# Substitutions in a minibinder against the MIB/HERC2 domain of MIB2

This site on the MIB/HERC2 domain of the chicken E3 ubiquitin-protein ligase MIB2 posed a mixed chemical problem. Aromatic rings and prolines lay among serines, threonines and amides, spread over strands and loops. A binder had to cover the nonpolar surfaces without leaving the neighbouring polar groups short of hydrogen bonds.

Target sequence: MDLDPYASMQVGMRVVRGVDWKWGSQDSGEGNVGTVVEIGRTGSPTTPDKTVVVQWDQGNRTNYRTGFQGAYDLLLYDNA

Starting binder, 82 residues: GPAEIAEARRLLGEAVDLLDEAQRDLAEHGDHGSRRYRENMAALIFSRSQAVLARDAPNLSAEEKMDIKRYSIDQLEAVLAQ

Predicted complex (target, then binder):
């Protein structure tokens, strides 16, 4: 049984900065939205397990924690 | 100002180089099947990626870049203390 909402994260999902955010203005400010473009995996040279890569609409492309070391950098952008 | 941003970018470059060296050392000498190895390698990879992106980000302040550099070095130190 998978009760972790981040375990079902997929490329194309929309996100905003989350509760453990420590990355300044990489998203160009709170409330700005980005798109998940890569899901992390064990053995990845750039994106380890429990991280994802986000392309911000108004900002940089970088990886973020979706449970990595217990930290959550992102929230799913609510689809109402 | 511009000098502080350039210095911060330079220091992030040094952090990336140290993380590259640490990753190579861990890959050569670590127990690749262990949970500790996987966690340590993942931490180095994540921290390096953050440092690279912060170094190259055009819209981050010198202070923000320095915070990312500090985070990256803290992660490196945590891995090496294990």
């Amino acid at each position: 049984m998978d009760l972790d909402p981040y375990a079902s994260m997929q490329v194309g999902m929309r996100v905003v900065r989350g509760v453990d955010w420590k990355w300044g203005s990489q998203d160009s400010g709170e409330g700005n939205v980005g798109t998940v473009v890569e899901i992390g995996r064990t053995g990845s040279p750039t994106t380890p397990d429990k991280t994802v890569v986000v392309q911000w609409d108004q900002g940089n492309r970088t990886n973020y924690r979706t449970g990595f070391q217990g930290a959550y950098d992102l929230l799913l952008y609510d689809n109402a | 100002g511009p000098a502080e941003i350039a210095e911060a970018r330079r220091l992030l470059g040094e952090a990336v180089d140290l993380l590259d060296e640490a990753q190579r050392d861990l890959a050569e000498h670590g127990d690749h099947g262990s949970r500790r190895y996987r966690e340590n390698m993942a931490a180095l990879i994540f921290s390096r990626s953050q440092a690279v992106l912060a170094r190259d980000a055009p819209n981050l302040s010198a202070e923000e870049k320095m915070d990312i550099k500090r985070y990256s070095i803290d992660q490196l130190e945590a891995v090496l203390a294990q």

All structures and effects on binding came from a structure prediction model and are presumably reasonable guesses, not measurements. Each trial altered the binder and was compared with the running best, initially the starting design.

1. Aspartate in place of Glu64 probably ranked worse. From helix 3, the glutamate had rested against target Gly24 and hydrogen-bonded to both the backbone and side chain of Ser25. The shorter aspartate kept only the side-chain bond. The pose also shifted, parting binder Phe46 from target Trp23 and costing binder Gln50 a bond to target Asn63.

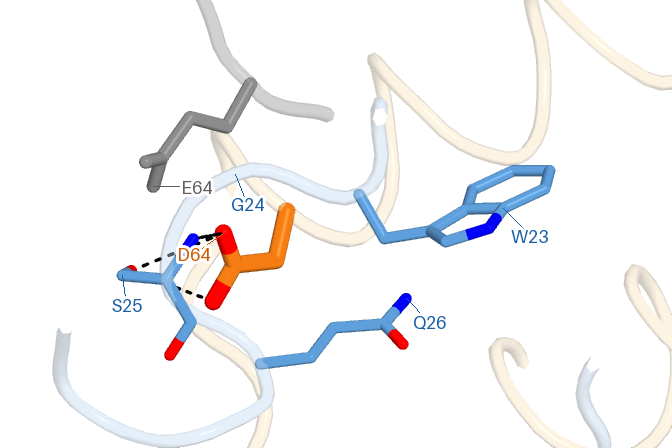
Aspartate in place of Glu64, with the old side chain gray, the new one orange, and target Trp23, Gly24, Ser25 and Gln26 blue. Throughout, dashed lines are the polar contacts of just the one model drawn; the discussion ignores those that don't recur across predictions.

2. Valine in place of Ala42, with tyrosine in place of Gln50, ranked far worse. In helix 2, Ala42 had fitted against target Pro48 and Phe68, while Gln50 had touched target Trp23 and hydrogen-bonded to Gln26 and Asn63. No reliable pose emerged, and added bulk at either position may have been responsible.

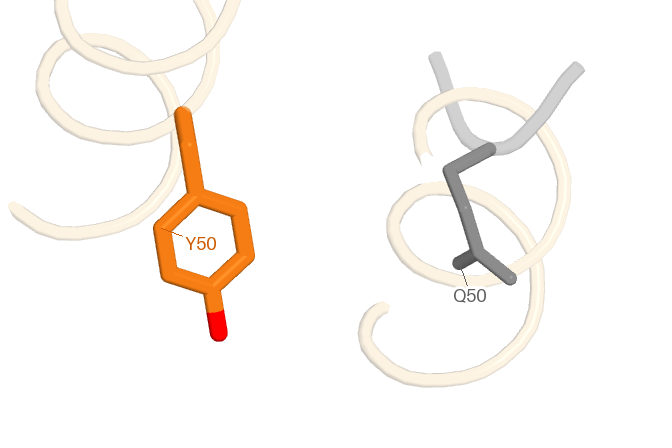
Tyrosine in place of Gln50, with the old binder laid onto the new pose.

3. With arginine in place of Asp17 and glycine in place of Gln75, the design was predicted to bind far worse. Asp17, in helix 1, had made no lasting target contact, whereas Gln75, in helix 3, had hydrogen-bonded to target Gln69. The binder could not be placed confidently. Glycine can loosen a helix, but its effect was inseparable from the charge reversal.

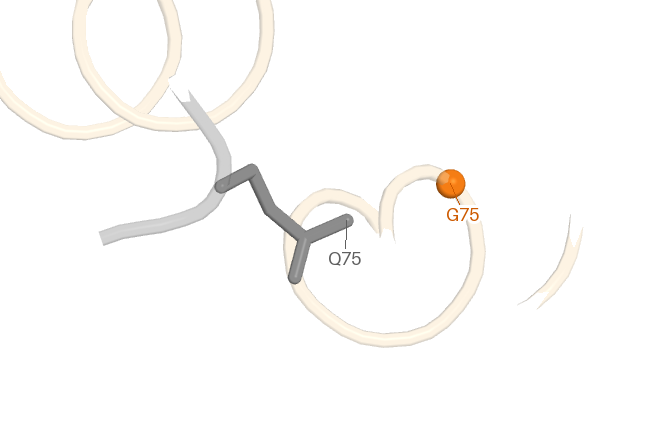
Glycine in place of Gln75, with the old binder superimposed on the new pose.

4. Tyrosine in place of Ile45 ranked far worse. This helix 2 isoleucine had nestled against the target loop at Pro45, Thr46 and Pro48. The variant had no dependable pose, suggesting that the loop could not accommodate a long aromatic side chain.

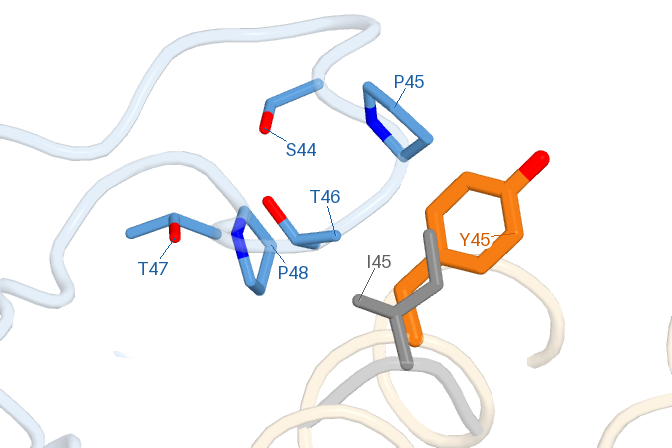
Tyrosine in place of Ile45, beside target Ser44 through Pro48.

5. Leucine in place of Ala43 and phenylalanine in place of Gln50 gave far worse predicted binding. Ala43, in helix 2, had only grazed target Phe68 and Gln69. Both substitutions added bulk, and phenylalanine lacked the hydrogen-bonding amide of Gln50, but the new pose was too uncertain to show what mattered.

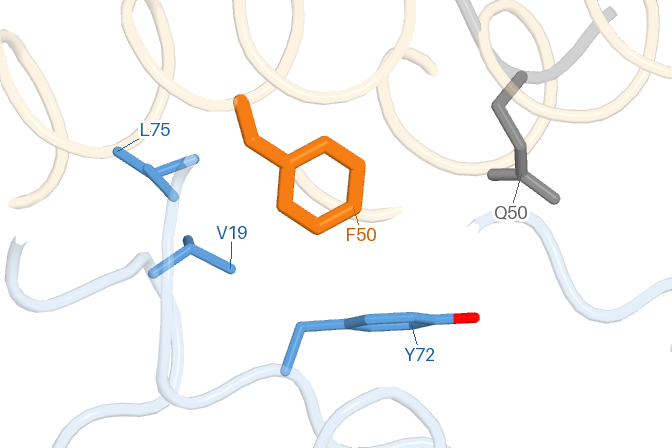
Phenylalanine in place of Gln50, with the old binder overlaid and target Val19, Tyr72 and Leu75 drawn.

6. Aspartate in place of Glu64, with phenylalanine in place of Tyr71, ranked about the same and was not kept. The binder adopted a different pose, in which Asp64 had no steady partner. Tyr71, in helix 3, had leaned on target Trp23 alone, whereas Phe71 also reached target Thr51, Asn63, Tyr64, Arg65 and Phe68. This pocket had previously held binder Phe46, suggesting that it suited a phenyl ring.

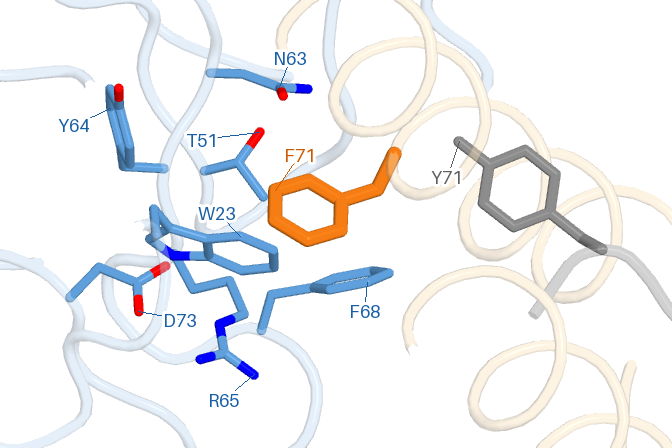
Phenylalanine in place of Tyr71, with the old binder overlaid, among target Trp23, Thr51, Asn63, Tyr64, Arg65 and Phe68.

7. The pairing of glutamate in place of Asp20 and aspartate in place of Asn59 ranked far worse. Asp20, in helix 1, had lacked a regular target contact, while the loop residue Asn59 had hydrogen-bonded to target Asn60. Disturbing that bond may have hurt, although no trustworthy pose was obtained and neither substitution was isolated.

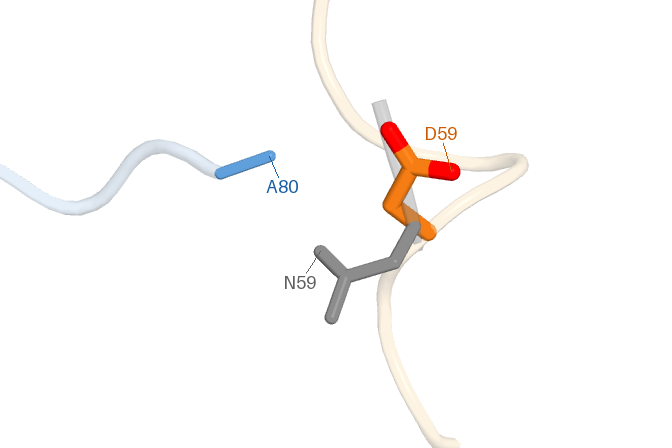
Aspartate in place of Asn59, with the old binder overlaid and target Ala80 drawn.

8. Glutamine in place of Tyr71 was predicted to bind far worse. The tyrosine had lain against target Trp23, and without it the binder's placement became uncertain. A flexible amide was presumably a poor substitute for a broad ring against the indole.

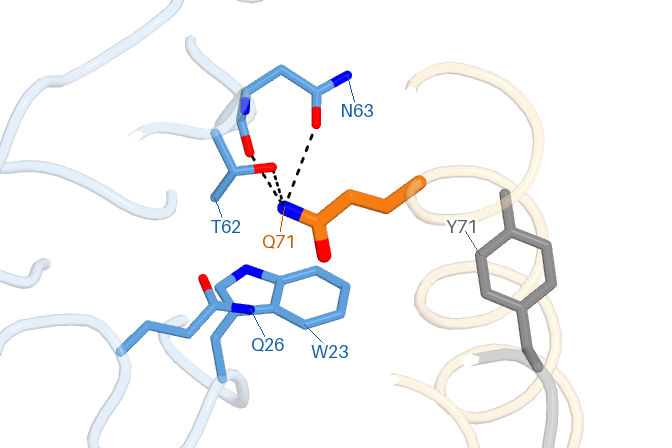
Glutamine in place of Tyr71, with the old binder overlaid, near target Trp23, Gln26, Thr62 and Asn63.

9. Tyrosine in place of Pro58 ranked far worse. The proline had only brushed target Asn60, so its contacts did not explain the loss of a credible pose. Its rigid ring may have helped to shape the binder's loop.

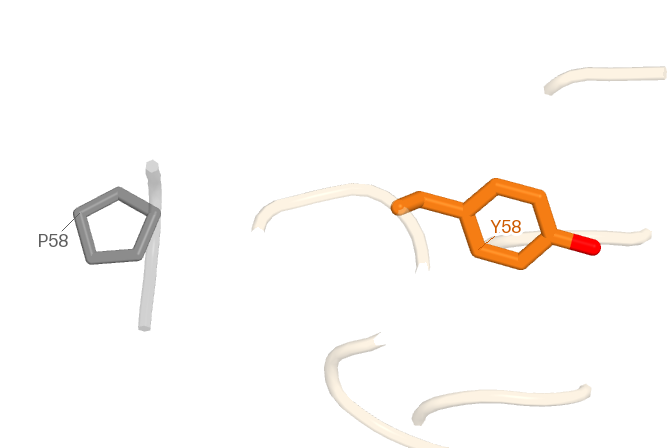
Tyrosine in place of Pro58, with the old binder laid onto the new pose.

10. With leucine in place of both Phe46 and Tyr71, predicted binding was far worse. Phe46, in helix 2, had filled the target pocket of Trp23, Pro48, Thr51, Asn63, Tyr64, Arg65 and Phe68, and Tyr71 had also covered that tryptophan. No convincing complex resulted. Leucine probably could not reproduce the flat surface of one or both rings.

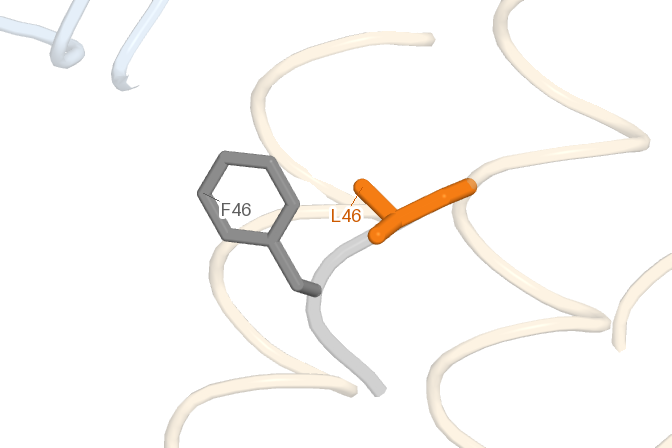
Leucine in place of Phe46, with the old binder superimposed on the new pose.

11. Asparagine in place of Ser49 ranked far worse. This helix 2 serine had made only glancing contact with target Thr46 and Asn63, yet the variant could not be positioned reliably. There may have been room for only a small side chain.

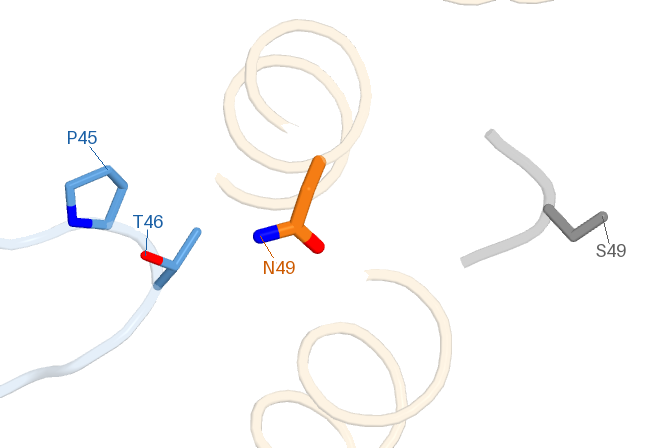
Asparagine in place of Ser49, with the old binder overlaid, beside target Pro45 and Thr46.

12. Methionine in place of Gln50, with aspartate in place of Glu64, ranked far worse. The pose was poorly defined. Because Asp64 alone had cost much less in trial 1, methionine was implicated in this background, perhaps through loss of the glutamine's bonds to target Gln26 and Asn63.

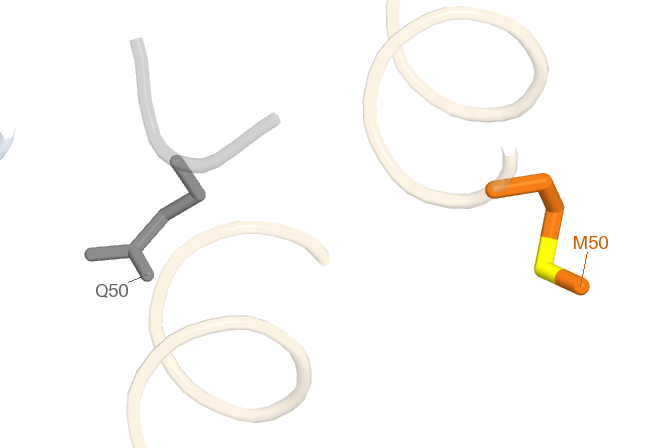
Methionine in place of Gln50, with the old binder laid onto the new pose.

13. Asparagine in place of Ala57, with aspartate in place of Glu64, ranked far better, and both entered the running best. In the binder's loop, Ala57 had scarcely reached target Asn60, but Asn57 hydrogen-bonded to it. Asp64 retained a bond to target Ser25. Target Asn63 exchanged its bonds to binder Gln50 for one to the Phe46 backbone and packed against binder Gln50 and Leu53, while Phe46 left target Trp23. Since Asp64 alone had probably hurt, the gain appeared to come from Asn57 or from the combination.

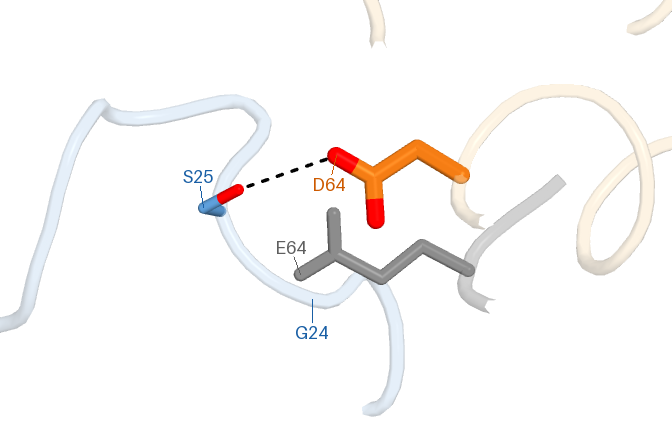
Aspartate in place of Glu64, beside target Gly24 and Ser25.

14. Aspartate in place of Asn59 and glutamine in place of Asp67 were together predicted to bind worse. Position 59 still only skimmed target Asn60. Gln67, in helix 3, came into faint contact with target Trp23 and Gly24, and binder Asp64 engaged target Ser25 more fully. These contacts did not account for the decline.

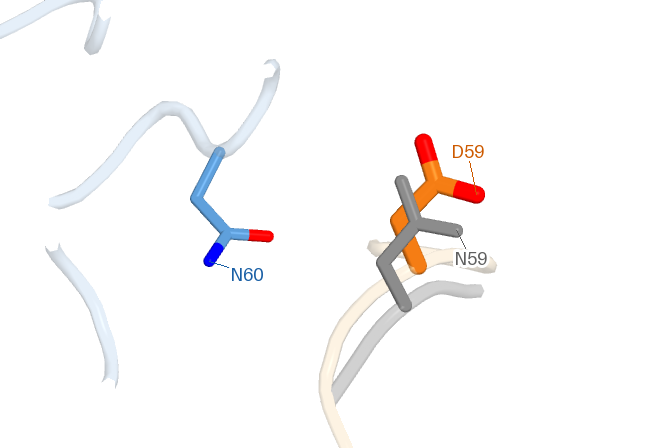
Aspartate in place of Asn59, beside target Asn60.

15. With asparagine in place of Leu53 and alanine in place of Gln75, the design ranked better and became the running best. Leu53, in helix 2, had covered target Thr62 and Asn63, and Asn53 kept the Thr62 contact. Ala75 gave up the bond to target Gln69. Binder Phe46 returned to target Trp23 but lost its backbone bond, while binder Gln50 traded packing against target Asn63 for bonds to that residue's backbone and to Gln26. An amide may have suited this polar strand better than leucine, though neither substitution was tested alone.

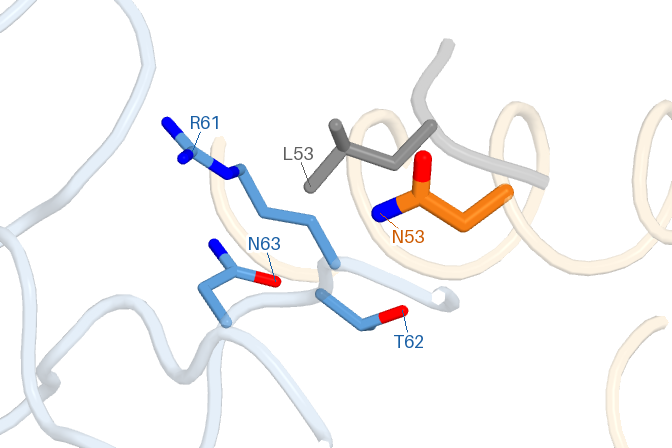
Asparagine in place of Leu53, beside target Arg61, Thr62 and Asn63.

16. Lysine in place of Gln50, with aspartate in place of Asn59, left the ranking essentially unchanged and was not carried forward. Lys50 preserved the contact with target Trp23 and the bonds to Gln26 and the Asn63 backbone, and it also lay against Asn63. A long chain ending in a hydrogen-bond donor could apparently stand in for glutamine. Position 59 remained at the fringe of target Ser25.

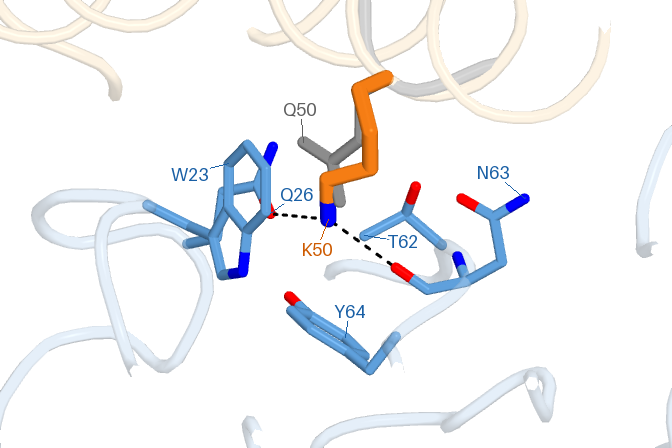
Lysine in place of Gln50, among target Trp23, Gln26, Thr62, Asn63 and Tyr64.

17. Valine in place of Ile45, with leucine in place of Gln50, was predicted to bind about equally well, so the running best stood. Val45 met the same target loop residues as isoleucine. Leu50 lost the glutamine's side-chain bonds but rested on target Trp23 and Asn63, bonding to the latter through its own backbone. Binder Phe46 and Asn53 gained bonds to that target strand, while binder Leu60 and Asp64 lost contacts at target Gly24 and Ser25. Gains and losses may have cancelled.

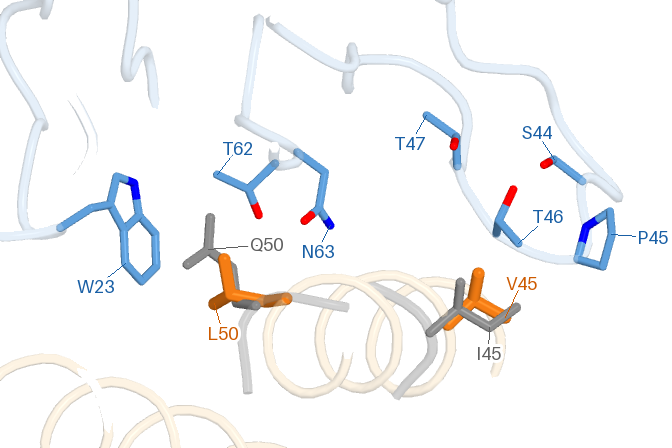
Valine in place of Ile45 and leucine in place of Gln50, with target Trp23, Ser44 through Thr47, Thr62 and Asn63.

18. Methionine in place of Asn57 ranked better and was kept. By this stage Asn57 had only marginal contact with target Asn60, whereas methionine stretched across target Gln26, Asn60 and Thr62. The backbones of binder Phe46 and Gln50 gained bonds to target Asn63, and binder Asn53 bonded to target Thr62. The longer, flexible side chain probably covered surface beyond the asparagine's reach.

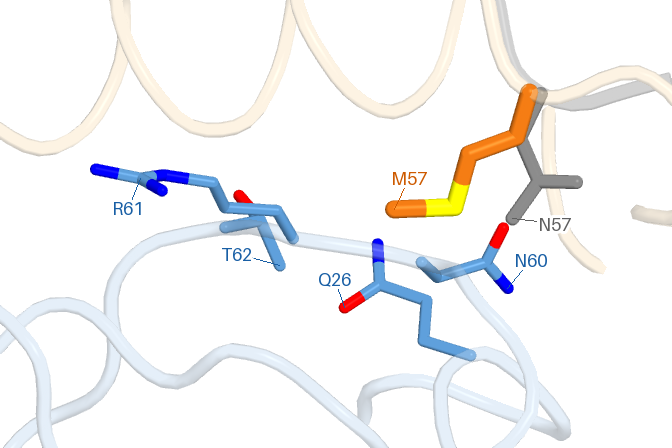
Methionine in place of Asn57, with target Gln26, Asn60, Arg61 and Thr62.

19. Leucine in place of Ala54, with threonine in place of Tyr71, ranked far worse. Ala54, in helix 2, had lightly touched target Gln26, and leucine found no steady partner. Tyr71 had covered target Lys22 and Trp23, but threonine hardly reached the tryptophan. Binder Asp67 moved against that ring, and the bonds gained in trial 18 gave way to side-chain bonds from binder Gln50 and Asn53 to target Asn63. Loss of the tyrosine ring was a plausible cause, consistent with trial 8, although Leu54 may have contributed.

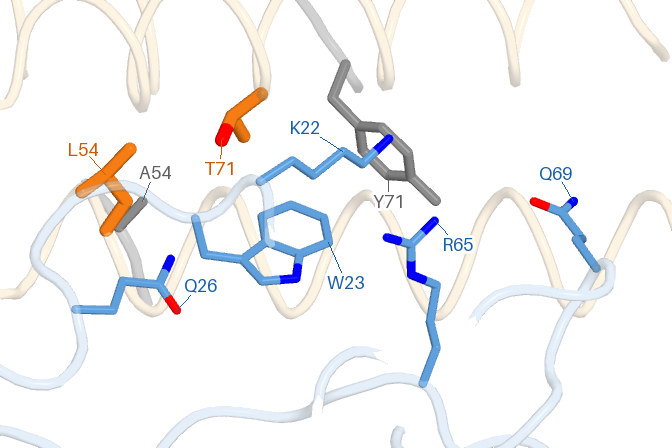
Threonine in place of Tyr71 and leucine in place of Ala54, with target Lys22, Trp23, Gln26, Arg65 and Gln69.

The best design overall came from trial 18 and carried Asn53, Met57, Asp64 and Ala75. It ranked far better than the start, and its interface was predicted with confidence.

Final sequence: GPAEIAEARRLLGEAVDLLDEAQRDLAEHGDHGSRRYRENMAALIFSRSQAVNARDMPNLSAEDKMDIKRYSIDALEAVLAQ

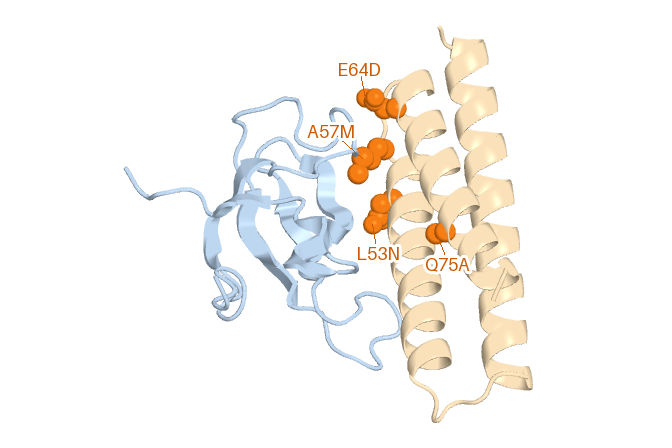
The final complex, with the target pale blue, the binder pale orange and the side chains that differ from the start as orange spheres.

The predictions favored an interface built on two binder rings, Phe46 in the target pocket lined by Trp23, Pro48 and Phe68, and Tyr71 against target Lys22 and Trp23. Binder Ile68 also covered that tryptophan. Along the target loop from Pro45 to Pro48, they favored compact binder residues: Ala42, isoleucine or valine at 45, and Ser49.

Toward target Gln26, Thr62 and Asn63, the favored design offered hydrogen bonds from Gln50, Asn53 and the helix 2 backbone, although lysine and leucine were tolerated at 50 in later, paired substitutions. Binder position 57 did best with a side chain long enough to reach target Asn60 and its neighbours, methionine ranking above asparagine. Binder Leu60 and Asp64 met the target around Ser25, while the bond from position 75 appeared dispensable.

The predictions argued against tyrosine at binder positions 45 or 58, asparagine at 49 and non-aromatic residues at 71. On the weaker evidence of paired substitutions, they also disfavored leucine at 46 and, in the starting background, aromatic residues or methionine at 50.